Student: What are the two sequences?

Tutor: The target is the plasmid stabilization system protein ParE from Anaeroplasma: MHYKIEYSSIAENSLNEIYDYISNVLLGPRAAQIITLGIMSTINSLSELPKRNKLCDEIFLKNKNIRSTHFKNFKILYYIDDNSSTITIVNIFYSKRNINIVII

The starting binder is a nanobody: QVQLQESGGGLVQAGDSLRLSCAASGRTSSINLMGWFRQAPGKEREFVAASGSLVLMRDSVKGRFTISRNNAKNTVYLQMNSLKPEDTAVYYCVAVTVRPGDSPYDNDIIAYWGQGTQVTVSS

Predicted starting complex, target first:
């Protein structure tokens, strides 16, 4: 099965913020490029086997059928619409953040 | 393992269009993602657009730039319309492959970069 992938506006903004933060605050622009490409490549791989990742353990996310995957310390939340064969990337964030904050 | 050949850059005036091409050769079956970054003088390299199973575009170029991909030819294109002087930069093609990381649940990427093609937009 091959799924179409869509980014929410929240996820697009998060990716830009992650790039800016890594580039300017943490590890510099080369690291920001690698992390950004890694996140995007991990997301792209979901089109093949999107259900291999389990639902989130948090009940409010599980009730919305939110799954997670990661690249390095960055967690990627998504859900699958089997009727349209579409994956929606809900948010992307540093994995040590409280994910209750990032889904509203 | 992957080689990238860019073409299509040049000197144009504001409002003009350019189309960049990047053809990949070598072990192209492992390419997960292709895209474009750019680097303006004195600035850091920045993301412009990527095409895989999805198109993602930087906000500042949405509506003016279009990315497309010919998978059979392993070629990605960047159509740049309504060019502005602030679009002046070296444009780099990138191709990304995925490899297993040090942990069974973690992957690393390998990014292959082209040499870049200069785009200069005069006012």
């Amino acid at each position: 099965m091959h799924y179409k992938i869509e980014y929410s506006s929240i996820a697009e903004n998060s990716l830009n913020e992650i790039y800016d933060y890594i580039s300017n605050v943490l590890l510099g622009p080369r690291a920001a490029q690698i992390i950004t490409l890694g996140i995007m490549s991990t997301i792209n791989s979901l089109s093949e086997l999107p259900k291999r990742n389990k639902l989130c353990d948090e009940i409010f996310l599980k009730n919305k059928n939110i799954r997670s995957t990661h690249f390095k310390n960055f967690k990627i939340l998504y859900y699958i619409d089997d009727n349209s064969s579409t994956i929606t990337i809900v948010n992307i964030f540093y994995s040590k953040r409280n994910i209750n904050i990032v889904i509203i | 393992q992957v080689q990238l050949q860019e073409s299509g850059g040049g000197l144009v005036q504001a409002g003009d269009s350019l189309r960049l091409s990047c053809a990949a050769s070598g072990r192209t079956s492992s390419i997960n993602l292709m895209g474009w970054f750019r680097q303006a003088p004195g600035k850091e390299r920045e993301f412009v657009a990527a095409s895989g199973s999805l198109v993602l575009m930087r906000d500042s170029v949405k509506g003016r730039f279009t990315i497309s991909r010919n998978n059979a030819k392993n070629t990605v294109y960047l159509q740049m319309n309504s060019l502005k002087p602030e679009d002046t930069a070296v444009y780099y093609c990138v191709a990304v492959t995925v490899r297993p990381g040090d942990s069974p649940y973690d992957n690393d990427i390998i990014a292959y970069w082209g040499q870049g093609t200069q785009v200069t937009v005069s006012s």

Numbering runs sequentially along each chain, with no antibody scheme. Every structure and binding effect here is computed rather than measured.

Student: Where does the nanobody sit?

Tutor: Mostly against ParE's helices. Its CDR3 and framework cover the target's Ile34 and Leu37, CDR1 meets Met40, Ser41, Asn44 and Ser45, and CDR2 reaches Ile5 and Tyr7 on a neighbouring strand. Each trial mutates the best binder so far, which we call the parent.

Student: Is Ile109Ser tolerated without loss of affinity?

Tutor: No, predicted affinity falls sharply, and no reliable binding pose emerges. Ile109 in CDR3 nestles among the target's Ile34, Leu37, Gly38 and Phe71. Small, polar serine probably cannot cover that hydrophobic patch.

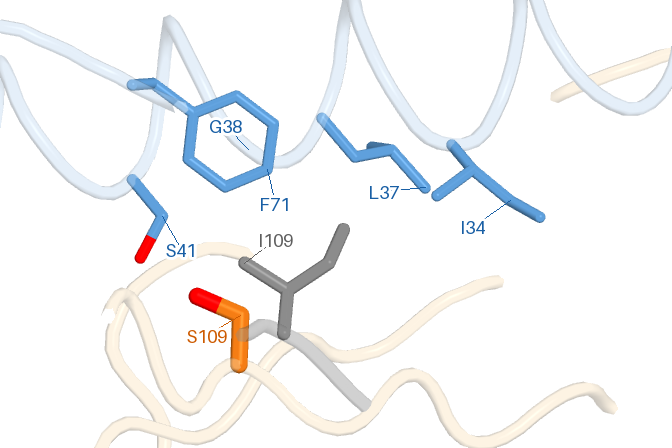
Ile109Ser near target Ile34, Leu37, Gly38 and Phe71, with the old side chain gray, the new one orange and target residues blue. In every panel, a dashed line is a polar contact in that particular model; the text counts only contacts that most of the models share.

Student: Does Asn32Arg + Val96Arg + Asn107Lys sacrifice binding strength?

Tutor: Yes, the predicted loss is large, with no dependable pose. In the parent, CDR1's Asn32 hydrogen-bonds to target Ser41, Asn44 and Ser45. In CDR3, Val96 rests on target Leu37 and Asn107 only grazes ParE. Long, charged side chains may suit neither the close polar network nor the leucine, but their effects are not separated.

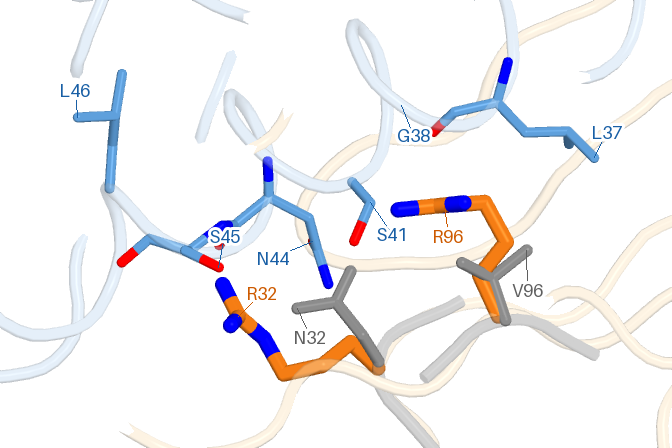
Asn32Arg and Val96Arg, laid onto the parent's pose, near target Leu37, Ser41, Asn44 and Ser45.

Student: Does the Gly52Tyr + Val96Tyr + Asp106Gln variant hold on more tightly?

Tutor: Seemingly not; its predicted grip loosens greatly and its placement is uncertain. Gly52 in CDR2 and Asp106 in CDR3 only brush target Asn44 and His70, respectively. A tyrosine could crowd the interface at 52, or at 96 beside target Leu37.

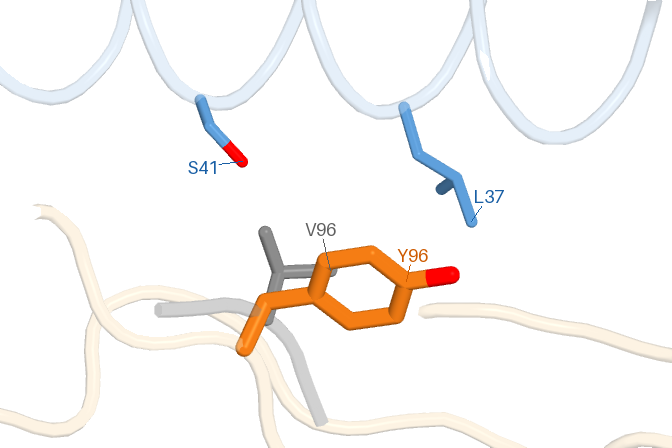
Val96Tyr beside target Leu37 and Ser41.

Student: Is Asp59Leu tolerated?

Tutor: Yes, with predicted affinity about unchanged. Asp59 in CDR2 has no lasting contact, whereas leucine leans on target Asn16, and binder Leu56 picks up target Tyr7. These additions bring no clear gain, so the parent stays.

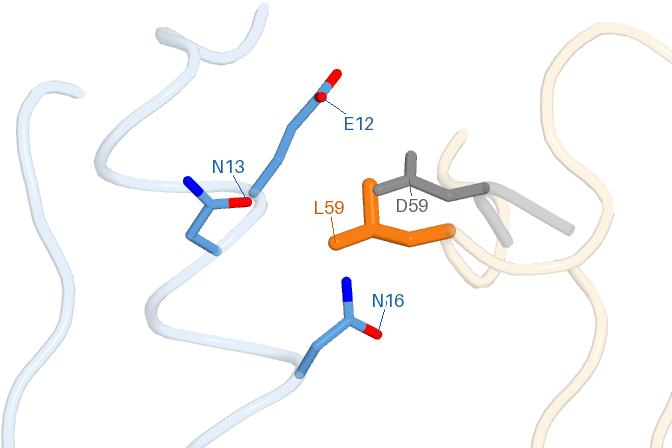
Asp59Leu near target Glu12, Asn13 and Asn16.

Student: Does Leu54Gly + Asp59Leu + Ile109Phe cost binding strength?

Tutor: No, predicted strength improves, and this becomes the parent. Gly54 largely gives up leucine's contacts with target Ile5 and Tyr7. Leu59 lies against target Asn13 and Asn16, with a backbone hydrogen bond to the latter, while Phe109 concentrates on target Phe71. Binder Phe47 and Ala50 also gain target Tyr19 and Met40, respectively. Glycine may let CDR2 settle differently, and the two aromatic rings may pair well, but no one mutation can take the credit.

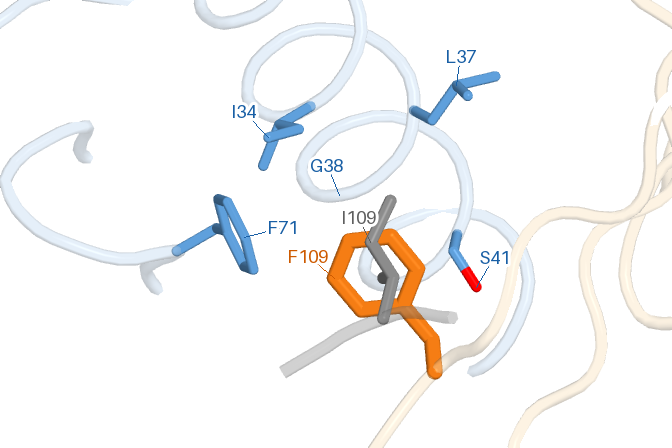
Ile109Phe near target Ile34, Leu37, Gly38 and Phe71.

Student: Does Val55Ile + Arg58Ser + Pro104Ala tighten the hold?

Tutor: Seemingly not; the modelled grip stays similar, and the parent is kept. Positions 55 in CDR2 and 104 in CDR3 are marginal before and after. Ser58 loses arginine's salt bridge to target Asp20, while binder Phe109 and Trp113 gain target Ile34 and Leu37, respectively. The bridge may be dispensable, or its loss offset.

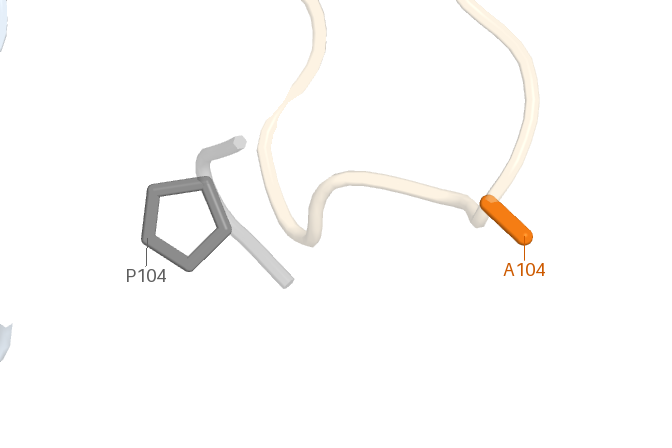
Pro104Ala, with the parent laid onto the new pose and no target residue close enough to draw.

Student: Is Asn32His + Gly54Ser + Pro104Ala tolerated?

Tutor: No, predicted affinity drops. His32 keeps hydrogen bonds to target Ser41 and Asn44 but not Ser45, and Ala104 stays peripheral. Ser54 meets target Ile5, yet binder Ser53 loses its backbone hydrogen bond to that residue, and Val96 leaves target Leu37. The lost bonds may explain the drop.

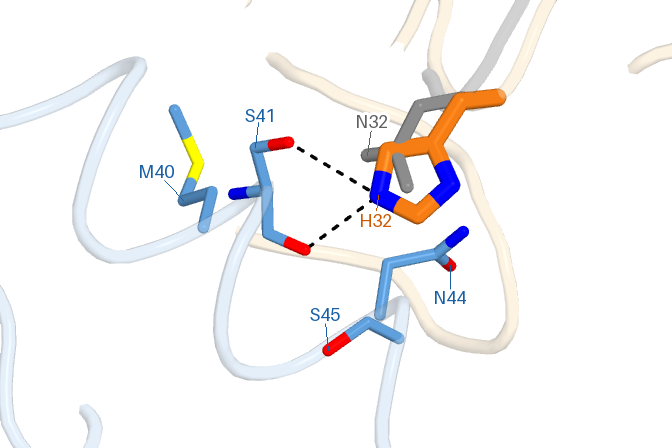
Asn32His near target Met40, Ser41, Asn44 and Ser45.

Student: Does Asn32Phe + Ser53Val + Leu56Pro sacrifice strength?

Tutor: Yes, in the prediction it does. Phe32 covers the same target residues, but its ring cannot make asparagine's hydrogen bonds. Val53 loses the bonds to target Ile5 and Ser47. Pro56 abandons the niche that leucine fills among target Tyr7, Glu12, Leu15 and Met40. Any of these could hurt.

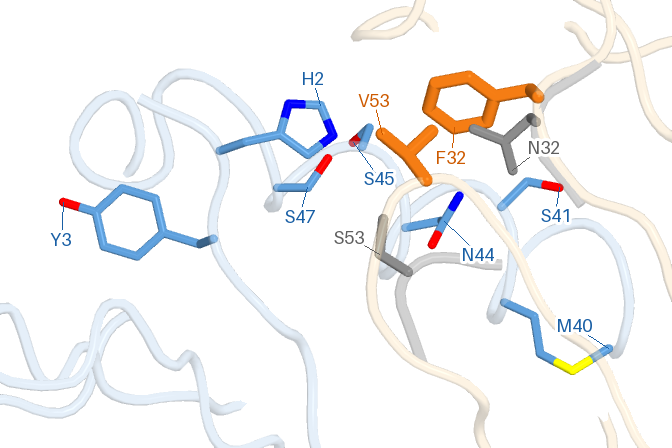
Ser53Val and Asn32Phe near target His2, Ser41, Asn44, Ser45 and Ser47.

Student: Does Leu33Arg + Arg58Asn + Leu59Thr hold on more tightly?

Tutor: Seemingly not; predicted binding is far weaker, without a trustworthy pose. Leu33 in CDR1 sits against target Met40 and Ser41, where a buried charge would likely be costly. It is my main suspect, since positions 58 and 59 accept other changes, though their contacts with target Asp20 and Asn16 are also at stake.

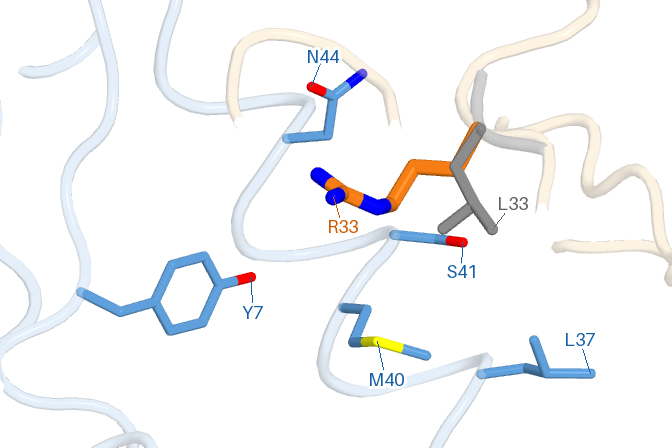
Leu33Arg near target Leu37, Met40, Ser41 and Asn44.

Student: Is affinity preserved with Val96Trp + Val98Ile + Ser103His?

Tutor: No, the computed loss is large. Trp96 still touches target Leu37, Ile98 just skims target Ser41, and position 103 remains out of contact. However, binder Asn32 loses hydrogen bonds to target Ser45 and the Ser41 backbone. Perhaps the bulkier CDR3 disturbs CDR1, which would fit the poor showing of variants with arginine or tyrosine at 96.

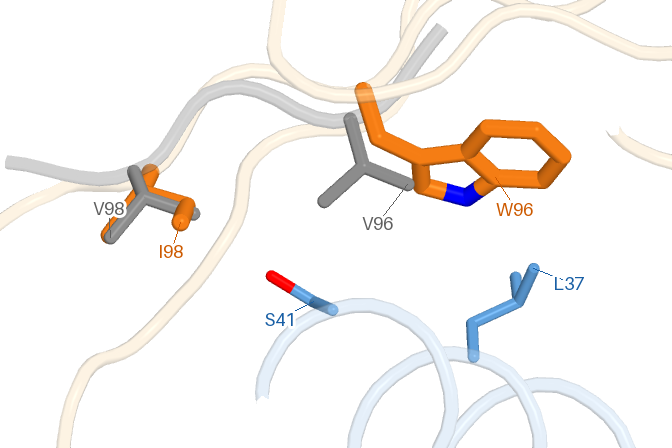
Val96Trp and Val98Ile beside target Leu37 and Ser41.

Student: Does Gly52Asn + Leu59Gln + Val98Thr give up binding strength?

Tutor: Yes, predicted strength declines. Asn52 presses against target Asn44, Gln59 retains only faint contact with target Glu12 and Asn16, and Thr98 makes none. Binder Asn32 again loses bonds to target Ser41 and Ser45. Filling the space beside Asn44 might upset that network.

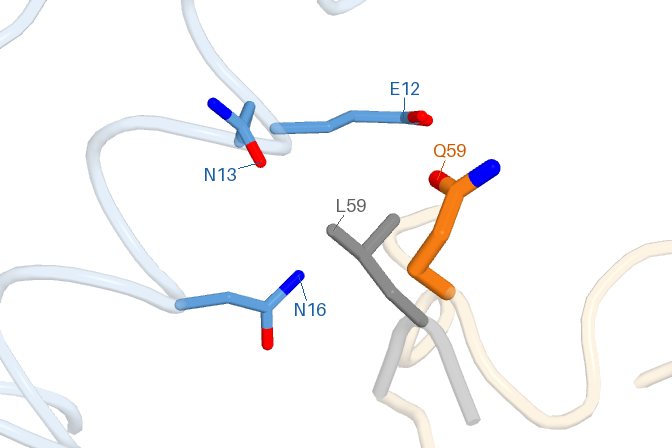
Leu59Gln near target Glu12, Asn13 and Asn16.

Student: Does the Leu56Asn + Arg58Tyr + Tyr105Arg variant grip more tightly?

Tutor: Seemingly not; its modelled grip is much looser, and the nanobody shifts. Asn56 leaves the niche by target Leu15 and Met40, and Tyr58 loses the bridge to target Asp20. In CDR3, position 105 trades target Arg52 for His70. As with proline at 56, the emptied niche is a plausible cause.

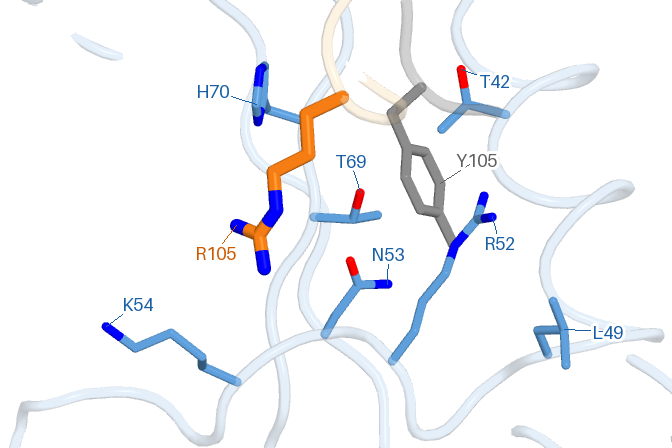
Tyr105Arg near target Arg52, Thr69 and His70.

Student: Is Leu59Phe tolerated?

Tutor: Yes, predicted affinity is about the same, so Leu59 stays. The ring spans target Glu12, Asn13 and Asn16, but the backbone bond to Asn16 goes, and binder Lys62 no longer nestles against Glu12. Gains and losses appear to cancel.

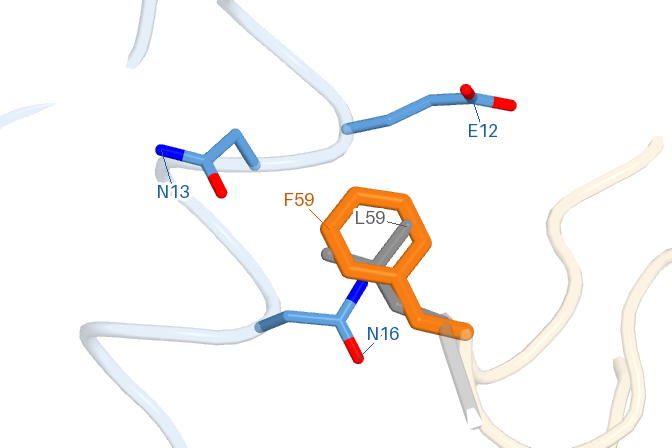
Leu59Phe near target Glu12, Asn13 and Asn16.

Student: Does Leu33Gly + Gly54Leu + Ser103Tyr sacrifice strength?

Tutor: Yes, heavily by prediction, and no credible pose is found. Gly33 removes the side chain covering target Met40 and Ser41. Leu54 restores a residue that docks in the starting design, and Ser103 has no steady contact to lose, so suspicion falls mainly on position 33.

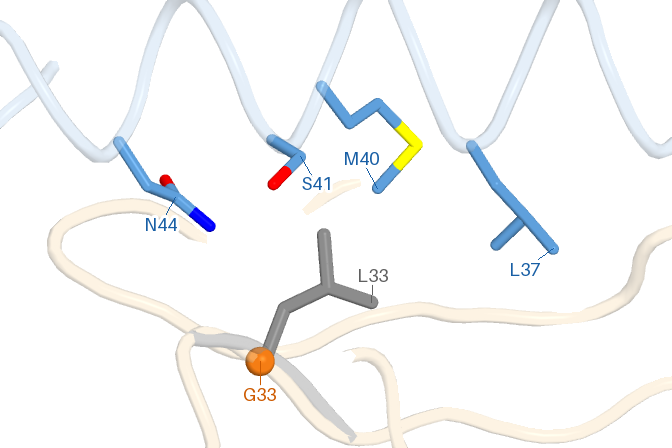
Leu33Gly, laid onto the parent's pose, near target Leu37, Met40, Ser41 and Asn44.

Student: Does Asn32Gln + Leu33Asn + Gly52Ser hold on more tightly?

Tutor: Seemingly not; the predicted hold is far weaker and the pose unresolved. Glutamine lengthens the side chain bonding to target Ser41, Asn44 and Ser45, asparagine puts a polar group by target Met40, and serine adds bulk near Asn44. Each could spoil the fit along this helix.

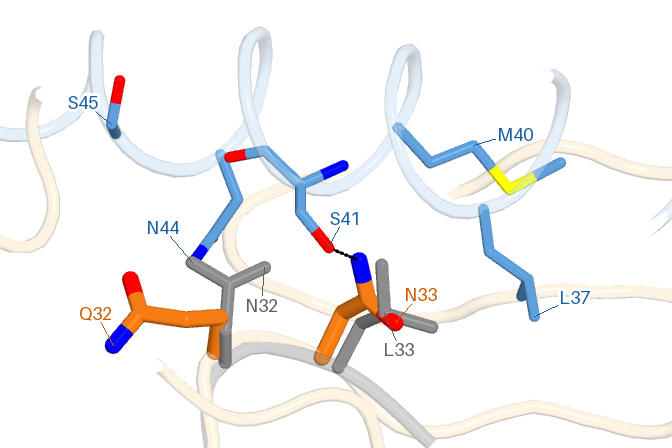
Asn32Gln and Leu33Asn near target Met40, Ser41, Asn44 and Ser45.

Student: Is Leu56Met tolerated without loss of affinity?

Tutor: Yes, and predicted affinity even improves, making this the parent. Methionine touches the same target residues: Tyr7, Glu12, Leu15 and Met40. The contacts alone don't explain the gain, though a flexible, unbranched hydrophobic chain may fit the niche more snugly.

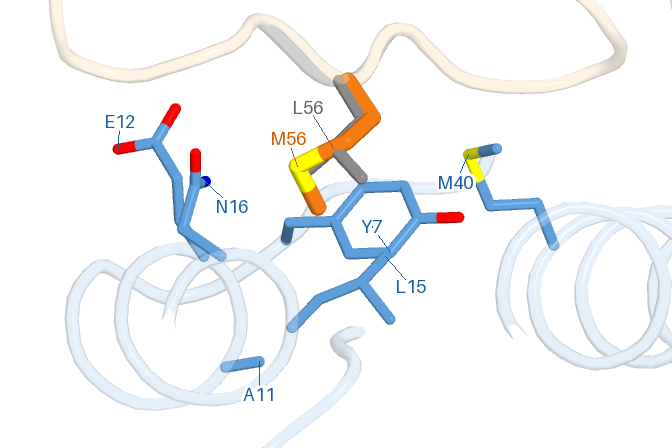
Leu56Met among target Tyr7, Glu12, Leu15 and Met40.

Student: Does Val55Ile cost any strength?

Tutor: No, computed strength is preserved, and the parent stays. Either side chain only grazes target Tyr7, so the extra carbon apparently finds little to do. Binder Phe37 loses touch with target Tyr19 at no evident cost.

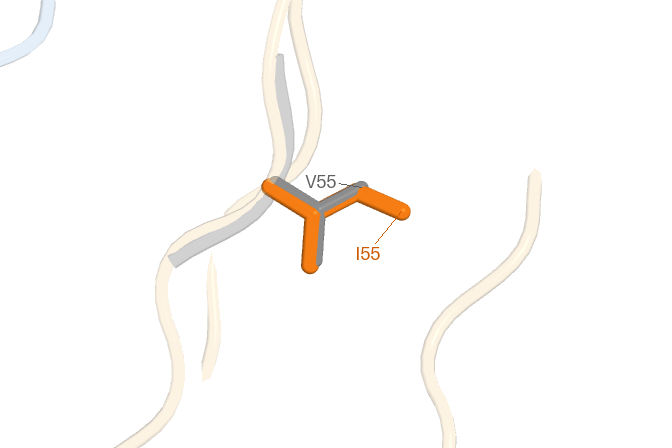
Val55Ile, with no target residue close enough to draw.

Student: Does the Ser53Tyr + Thr97Val + Pro104Ser variant hold on more tightly?

Tutor: Seemingly yes; predicted binding improves, and it becomes the parent. Tyr53 keeps serine's backbone bonds to target Ile5 and Asn44. It gives up the hydrogen bond to target Ser47, but lies against that residue and reaches target His2, bonding to it. Binder Asn32 exchanges a bond to target Ser41 for closer contact with Asn44. Positions 97 and 104 stay out of contact, so tyrosine is the likeliest contributor, although it is not tested alone.

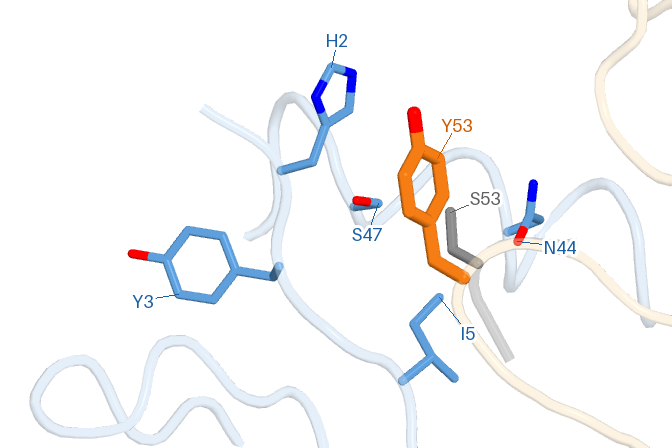
Ser53Tyr near target His2, Ile5, Asn44 and Ser47.

Student: Which design is best overall?

Tutor: That one, with a confidently modelled interface and predicted binding far better than the start. It carries Ser53Tyr + Leu54Gly + Leu56Met + Asp59Leu + Thr97Val + Pro104Ser + Ile109Phe.

Its sequence is: QVQLQESGGGLVQAGDSLRLSCAASGRTSSINLMGWFRQAPGKEREFVAASGYGVMMRLSVKGRFTISRNNAKNTVYLQMNSLKPEDTAVYYCVAVVVRPGDSSYDNDFIAYWGQGTQVTVSS

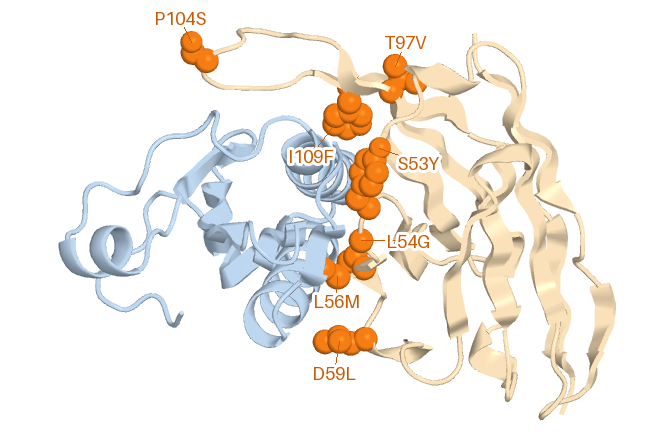
The final complex, with the target pale blue, the binder pale orange and side chains that differ from the start as orange spheres.

Student: So what does ParE want from a binder?

Tutor: The predictions favor hydrophobic cover in several places. Binder position 109 wants a large nonpolar side chain over target Ile34, Leu37, Gly38 and Phe71. Position 56 prefers methionine to leucine in the niche by target Tyr7, Leu15 and Met40. Leu33 covers target Met40, while framework Phe37 and Phe47 extend the cover across target Leu37 and Tyr19.

They also favor compact Asn32 against target Ser41, Asn44 and Ser45, and a CDR2 with Tyr53 reaching target His2 and bonding to the Ile5 backbone, flanked by glycines. Positions 55, 59 and 104 appear more forgiving.

The clearest thing to avoid is serine at 109. On the less direct evidence of combined mutations, the predictions also argue against replacing Asn32 or Leu33, enlarging Gly52 or Val96, and putting proline or asparagine at 56.